# A minibinder against the FAD assembly factor SdhE

The surface covered on SdhE, an FAD assembly factor from Hyphomicrobiales, was a largely hydrophobic patch where several helices and loops met, with lysines along its edge. A 66-residue, three-helix minibinder lay across it, touching mainly through helices 2 and 3.

Target sequence: MTADNAPESPRTVRLKRLKYQSWHRGTKEMDLIFGHFANQEMENLTEEELQQFEALLEVLDTTAYNWICGVEKTPEEFNTPLFKRICSFKQLKGTVLRDDL

Starting binder: SEGERLFRRIERQLDLSDPEVREMAERAARILDAFQRVNPGASAEEIEDKGRFFYLLHALVWLEKQ

Computed backbone of the complex, before any changes:
Amino acid sequence: MTADNAPESPRTVRLKRLKYQSWHRGTKEMDLIFGHFANQEMENLTEEELQQFEALLEVLDTTAYNWICGVEKTPEEFNTPLFKRICSFKQLKGTVLRDDL
Amino acid sequence: SEGERLFRRIERQLDLSDPEVREMAERAARILDAFQRVNPGASAEEIEDKGRFFYLLHALVWLEKQ
């Protein structure tokens, strides 16, 4: 038996699951928002930020979308600096709007 | 930069005479309008940032359908 048969670490399993969940939402808008954020930022998140992201991924897409758009008030438990980064235009992978747009 | 190239590609892919592209733009405008009504204290900078966010998001959704 070789050590390369050892199970993946809990952290590796967790990150794989979260990236999959981020890209498999119920709407295309949410795929793009969560998926691009995960691809760009997830490996750099602190443990606290990862927990916040996990909790957000468990929210119904329609509800999360209304919070992200700002058309429904975000409960304080979700209104974190991480959430504000997700809401920022600058967090979309591979996109930077020109300043004049 | 890479982001500027992506944005230019998005703009060039948009056919503004296309009714679906106009619907996309109208949807973004309606969401921004709703944002302002829910957030009457929002700064001009926040409103601009949200407008850019909604525009890019809907443009990306449209481009994926092509």

Every structure and every change in binding described here came from a computer model's assessment of predicted interfaces, and none was measured. All edits were in the binder, and each mutant was built on the running best and compared with it.

## The far end of helix 3

We began with Leu63Lys, at a helix 3 position that had no lasting contact with the target. The calculation was indifferent. The lysine found no partner either, which probably explained why trading a hydrophobic side chain for a charge mattered so little.

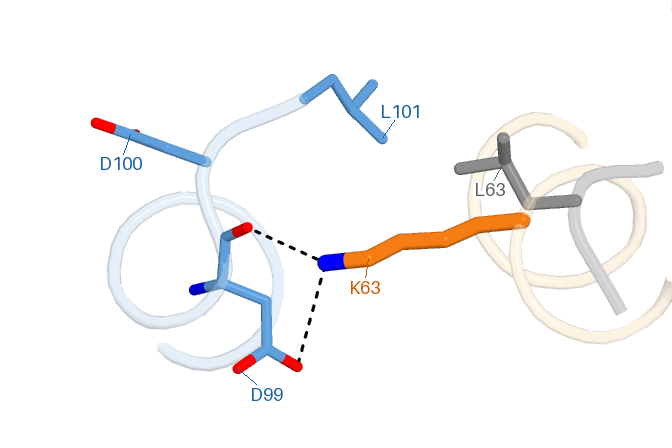
Leu63Lys near target Asp99, Asp100 and Leu101, with the old side chain gray, the new one orange and target residues blue. These views use one predicted model apiece and draw its polar contacts as dashes; the text follows the consensus of the predictions, so the two can differ.

Next door, Glu64Arg reversed the charge of a residue that grazed target Lys28 and Leu32. This mutant was neither favored nor disfavored. The arginine lay against Leu32, and binder Leu6 reached target Lys93 and Leu97, but these additions apparently counted for little. The starting design remained the running best.

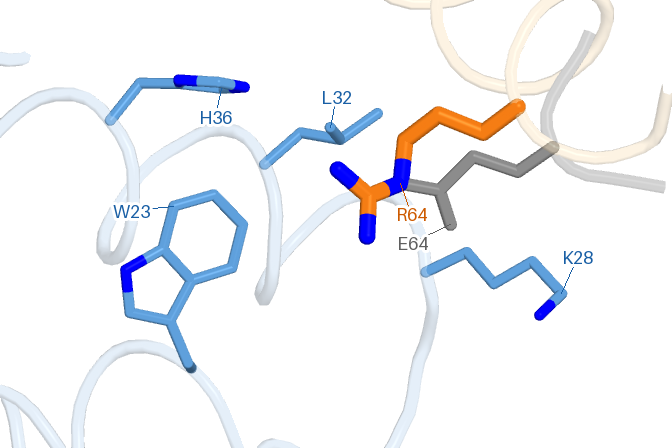
Glu64Arg with target Trp23, Lys28, Leu32 and His36.

Ala59Tyr put a large aromatic ring on helix 3, where the alanine had made no steady target contact. The calculation strongly favored it, and it became the running best. The tyrosine made no steady contact either, although binder Leu6 now met target Lys93 and binder Phe7 met target Phe89. The ring may have helped settle the binder's helices against one another, but the contacts did not explain so large a gain.

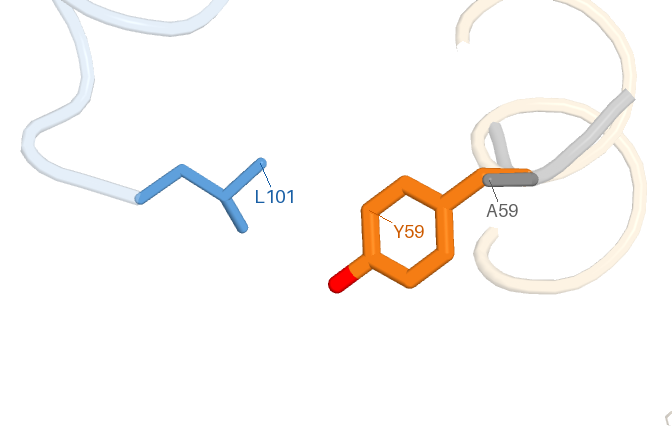
Ala59Tyr with target Leu101.

## Where helices 2 and 3 met the target

Then came Met24Phe + Lys50Leu + Phe53Ile. Met24, in helix 2, stayed clear of the target. In helix 3, Lys50 hydrogen-bonded to the backbone of target Ile68, and Phe53 nestled among target Ile33, Ile68, Cys87, Ser88, Phe89 and Leu92. The mutant was strongly disfavored. The model could not place the binder with confidence, so there were no new contacts to read and no way to single out an edit.

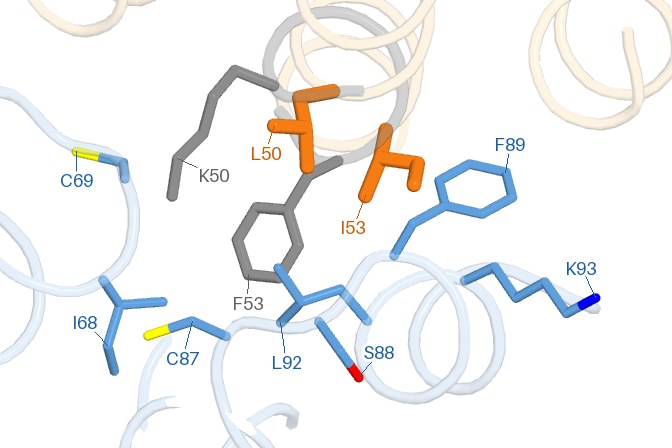
Lys50Leu and Phe53Ile with target Ile68, Cys69, Cys87, Phe89 and Leu92.

Met24Phe + Val38Ala + Lys50Leu repeated two of those edits and shortened Val38, which touched target Val71 from helix 2. Again the calculation strongly disfavored the mutant. The binder shifted, with Phe24 against target Glu29, Leu50 against Cys69 and Ala38 still on Val71, while helix 1 lost contacts with target Phe89, Lys93 and Leu101. Suspicion fell on the shared pair, Met24Phe and Lys50Leu, though their effects could not be separated.

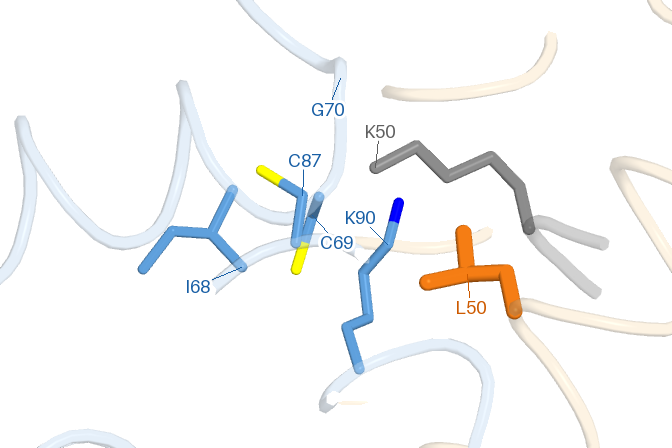
Lys50Leu with target Ile68, Cys69 and Gly70.

In Phe35Pro + Leu56Glu + Leu63Gln, helix 2 gave up a ring that rested on target Gly70. Helix 3 gave up a leucine touching target Phe89, Leu92, Lys93 and Val96, along with the noncontacting Leu63. This combination was heavily disfavored. The binder moved, Pro35 and Gln63 had no steady partners, and Glu56 kept only Val96. Binder Asn39 also lost its hydrogen bond to the Gly70 backbone. A proline within a helix and a charge on a hydrophobic patch were both plausible causes.

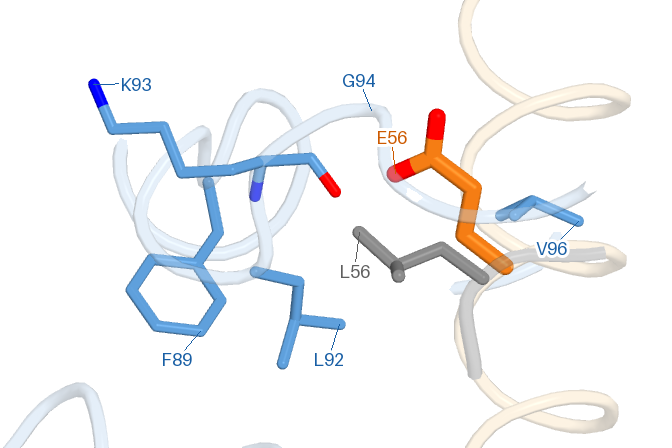
Leu56Glu with target Phe89, Leu92, Lys93 and Val96.

Val38Ala was then tried alone, trimming the side chain that touched target Val71. The calculation showed no preference. Alanine still reached Val71, so a methyl group seemed enough here, and this edit was unlikely to have caused the earlier loss by itself.

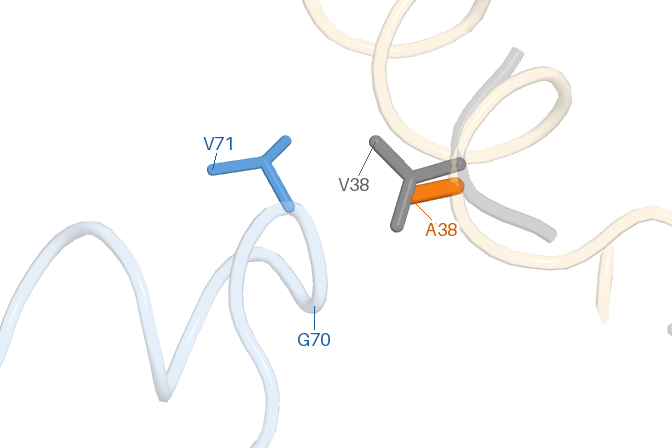
Val38Ala with target Gly70 and Val71.

## Facing target Gly70 and Phe89

Phe35Trp + Val38Thr + Phe53Lys changed the binder's contacts with target Gly70, Val71 and the pocket around Phe89, respectively. The mutant came out level with the running best. Trp35 stayed on Gly70, and Thr38 kept Val71 while hydrogen-bonding to the Gly70 backbone. Lys53 retained only Phe89, but binder Leu57 gained target Phe89 and Leu92. Either each edit was tolerated or their effects cancelled.

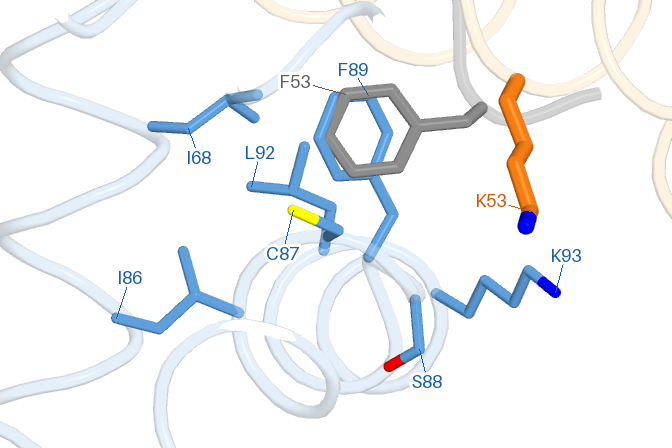
Phe53Lys with target Ile68, Cys87, Phe89, Leu92 and Lys93.

Phe53Val, on its own, put a small branched side chain in place of the ring that occupied that pocket. It was neither favored nor disfavored. Valine touched only target Phe89, while binder Leu57 reached target Leu92 and binder Ile31 and Ala34 reached target Val71, perhaps compensating. The hydrogen bond from binder Lys50 also disappeared, suggesting that its loss alone had not sunk the Lys50Leu mutants.

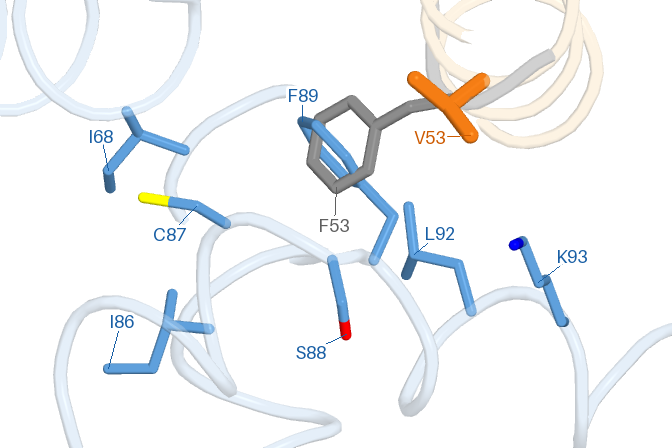
Phe53Val with target Ile68, Cys87, Phe89 and Leu92.

Phe53Met offered the same pocket a flexible hydrophobic chain instead of the ring. Once more the calculation registered no real difference. Methionine touched target Ser88 and Phe89, binder Leu57 gained target Phe89 and Leu92, and binder Arg9 traded target Leu101 for a salt bridge with Asp100. The many contacts of Phe53 appeared replaceable, with Leu57 taking over some of them.

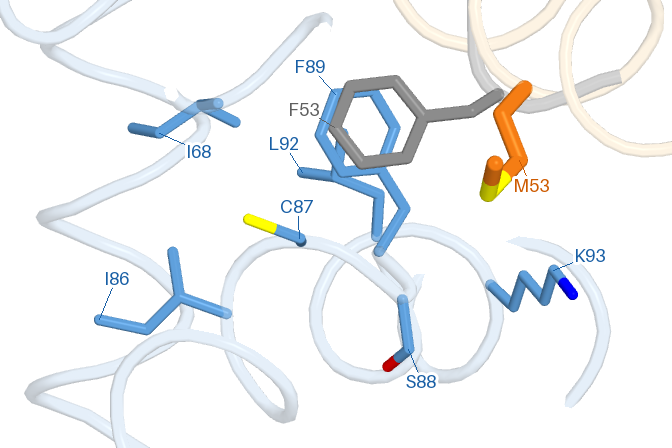
Phe53Met with target Cys87, Ser88, Phe89 and Leu92.

Back on helix 2, Phe35Ile replaced the ring over target Gly70 with a branched aliphatic group. The calculation strongly disfavored this single edit. Isoleucine touched Cys69 instead, and binder Leu57 lost target Tyr65 as binder Phe54 gained it. Glycine leaves its backbone exposed, and a flat ring probably covered that surface better, which also fitted the tolerated mutant containing Trp35.

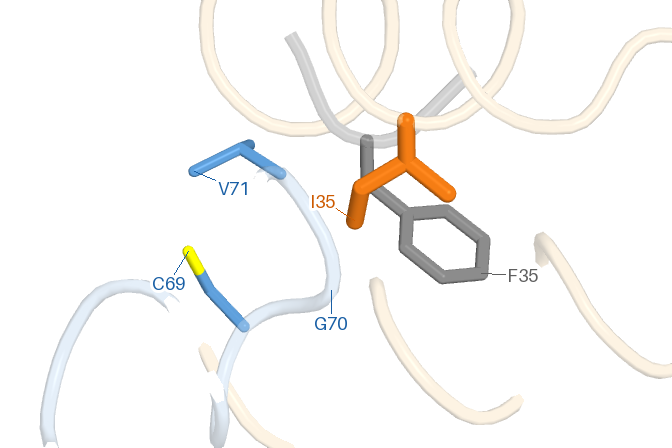
Phe35Ile with target Cys69, Gly70 and Val71.

## Around target Lys93 and along helix 2

Glu2Arg + Ile10Thr + Phe53Glu involved both helix 1 and helix 3. Glu2 had brushed target Lys93, Ile10 had no steady contact, and Phe53 sat in the pocket beside target Phe89. The calculation favored the mutant, and all three edits joined Ala59Tyr in the running best. Glu53 lay against Phe89 and formed a salt bridge with Lys93, while Arg2 had no partner and Thr10 skimmed target Val96. The charge pair was an attractive explanation, though this mutant could not apportion the credit.

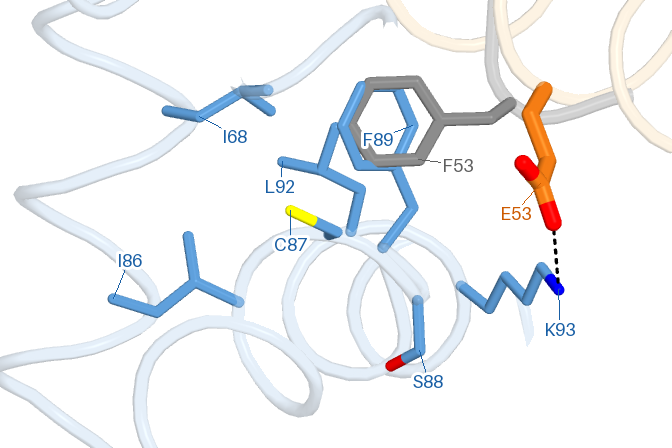
Phe53Glu with target Cys87, Phe89, Leu92 and Lys93.

Val38Ala returned on this new background, where the valine still touched target Val71. The calculation treated the two designs as equivalent. Alanine preserved the contact as before, reinforcing the inference that this position needed little bulk.

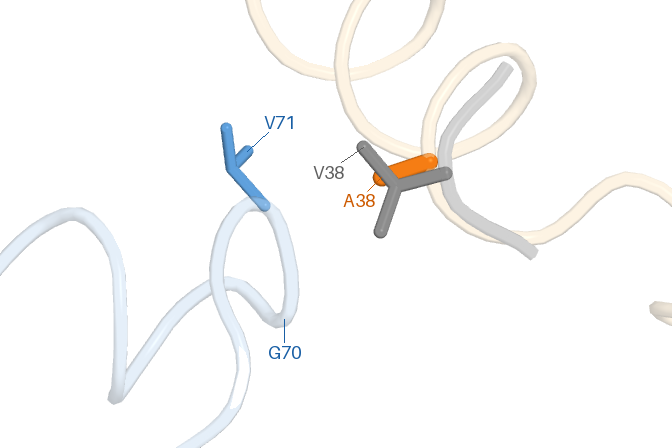
Val38Ala with target Gly70 and Val71.

Glu53Leu exchanged the acid that touched target Phe89 and paired with Lys93 for a hydrophobic residue of similar size. It was disfavored by the calculation. Leucine kept Phe89 but lost Lys93, and binder Glu64 let go of target Lys28. Because the edit stood alone, it showed that glutamate was preferred to leucine here, most likely for its salt bridge.

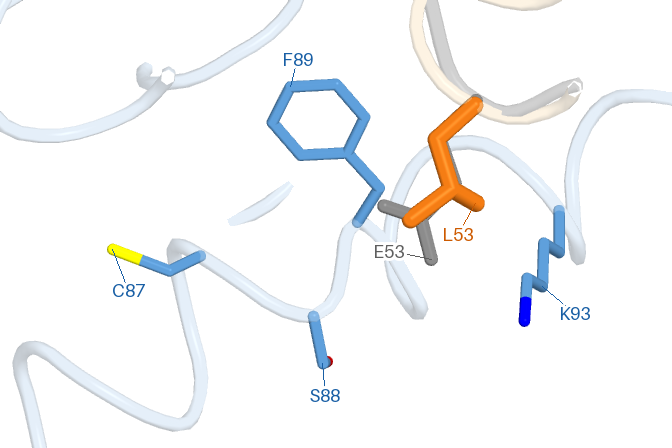
Glu53Leu with target Cys87, Ser88, Phe89 and Lys93.

Asn39Tyr + Glu53Leu + Leu60Phe added two edits to that one. Asn39, in the loop after helix 2, had hydrogen-bonded to the backbone of target Gly70, and Leu60, in helix 3, had touched target Leu92. The calculation came down heavily against the mutant. The binder slid, and Tyr39 lay on target Gly70 and Lys73 without that hydrogen bond. Leu53 only grazed the pocket, and Phe60 left Leu92 to brush target Leu32. Either bulky ring might have deepened the loss seen with Glu53Leu alone.

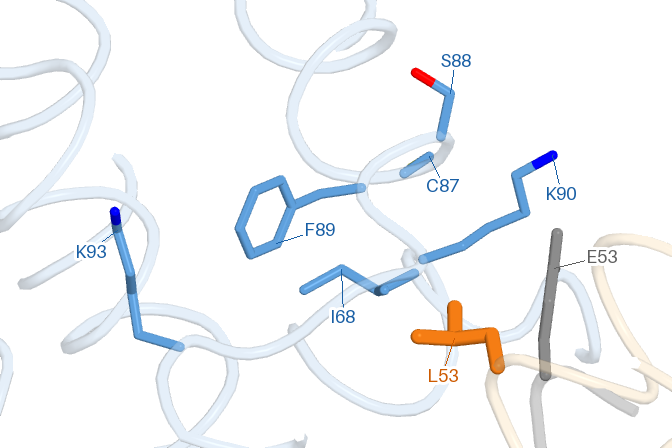
Glu53Leu with target Ile68, Cys87, Phe89 and Lys93.

Glu26Leu removed a charge from a helix 2 position with no steady target contact. The calculation favored neither version. Leucine likewise stayed away from the target, presumably too far off to matter. Binder Glu64 again lost target Lys28, this time at no evident cost.

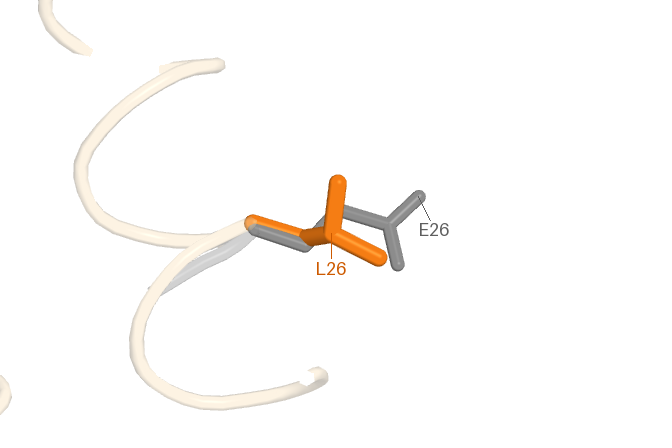
Glu26Leu, with no target residue close enough to be drawn.

Met24Phe + Glu53Ile + Leu63Lys changed two residues without steady contacts, plus the partner of target Phe89 and Lys93. This mutant was disfavored. Phe24 and Lys63 stayed off the target, and binder Leu57 lost Phe89. Ile53 touched both Phe89 and Lys93 but could not form a salt bridge. That loss was the likeliest cause, given the leucine result, although the other edits could have contributed.

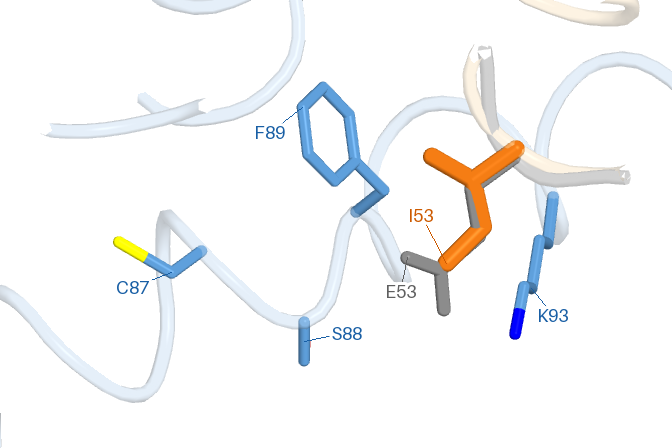
Glu53Ile with target Cys87, Ser88, Phe89 and Lys93.

Phe35Glu + Glu53Leu + Glu64Asn altered the ring on target Gly70, the partner of Lys93, and a glutamate by then resting against Lys28 and Leu32. It was strongly disfavored by the calculation. In the displaced binder, Glu35 only skimmed target Cys69 and Gly70, Leu53 moved to Leu92, and Asn64 brushed Lys28. Binder Asn39 lost its hydrogen bond too. Removing the ring and the salt bridge together probably loosened both regions, though the edits' shares were unknown.

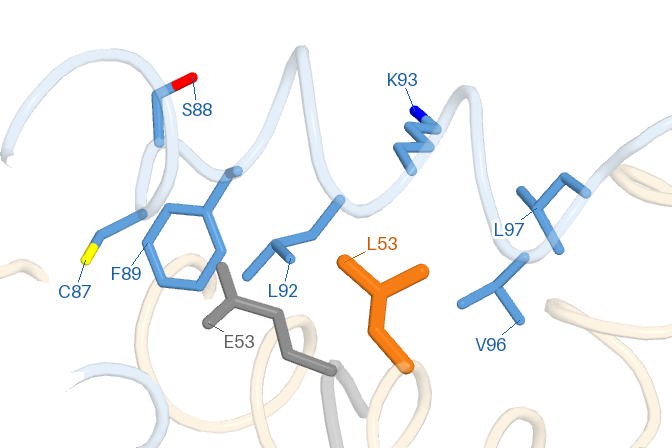
Glu53Leu with target Phe89, Leu92, Lys93 and Val96.

## The whole interface

The best design overall carried Glu2Arg + Ile10Thr + Phe53Glu + Ala59Tyr. The calculation strongly favored it over the start and predicted its interface with confidence.

Final binder: SRGERLFRRTERQLDLSDPEVREMAERAARILDAFQRVNPGASAEEIEDKGREFYLLHYLVWLEKQ

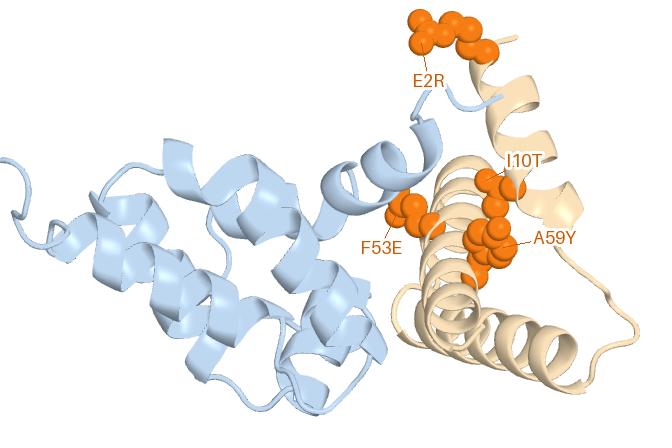
The final complex, with the target pale blue, the binder pale orange and the side chains that differ from the start as orange spheres.

So what did this target want? Over its Cys69 to Val71 stretch, the predictions favored an aromatic residue at binder position 35, lying on Gly70. Binder Ile31, Ala34 and Phe54 supplied hydrophobic contacts around it, and either valine or alanine served at 38. Binder Asn39 looked worth keeping, since its hydrogen bond vanished in several strongly disfavored mutants, though it was never edited alone.

Along helix 3, the preferred model set aliphatic side chains at 56, 57, 60 and 61 against the surface formed by target Leu32, Ile33, Phe89, Leu92 and Val96, with binder Leu6 reaching target Val96 and Leu97. These positions were not tested individually. Position 53 tolerated varied side chains, but in the final background the predictions favored glutamate, paired with target Lys93, over leucine. They also favored tyrosine over alanine at 59, despite its lack of steady target contact. Single edits at 26, 63 and 64 made little difference.

The predictions argued most directly against isoleucine at 35 and against trading Glu53 for leucine. From combined edits, they also cautioned against proline or glutamate at 35, a charge at 56, bulky rings at 39 and 60, and Met24Phe together with Lys50Leu.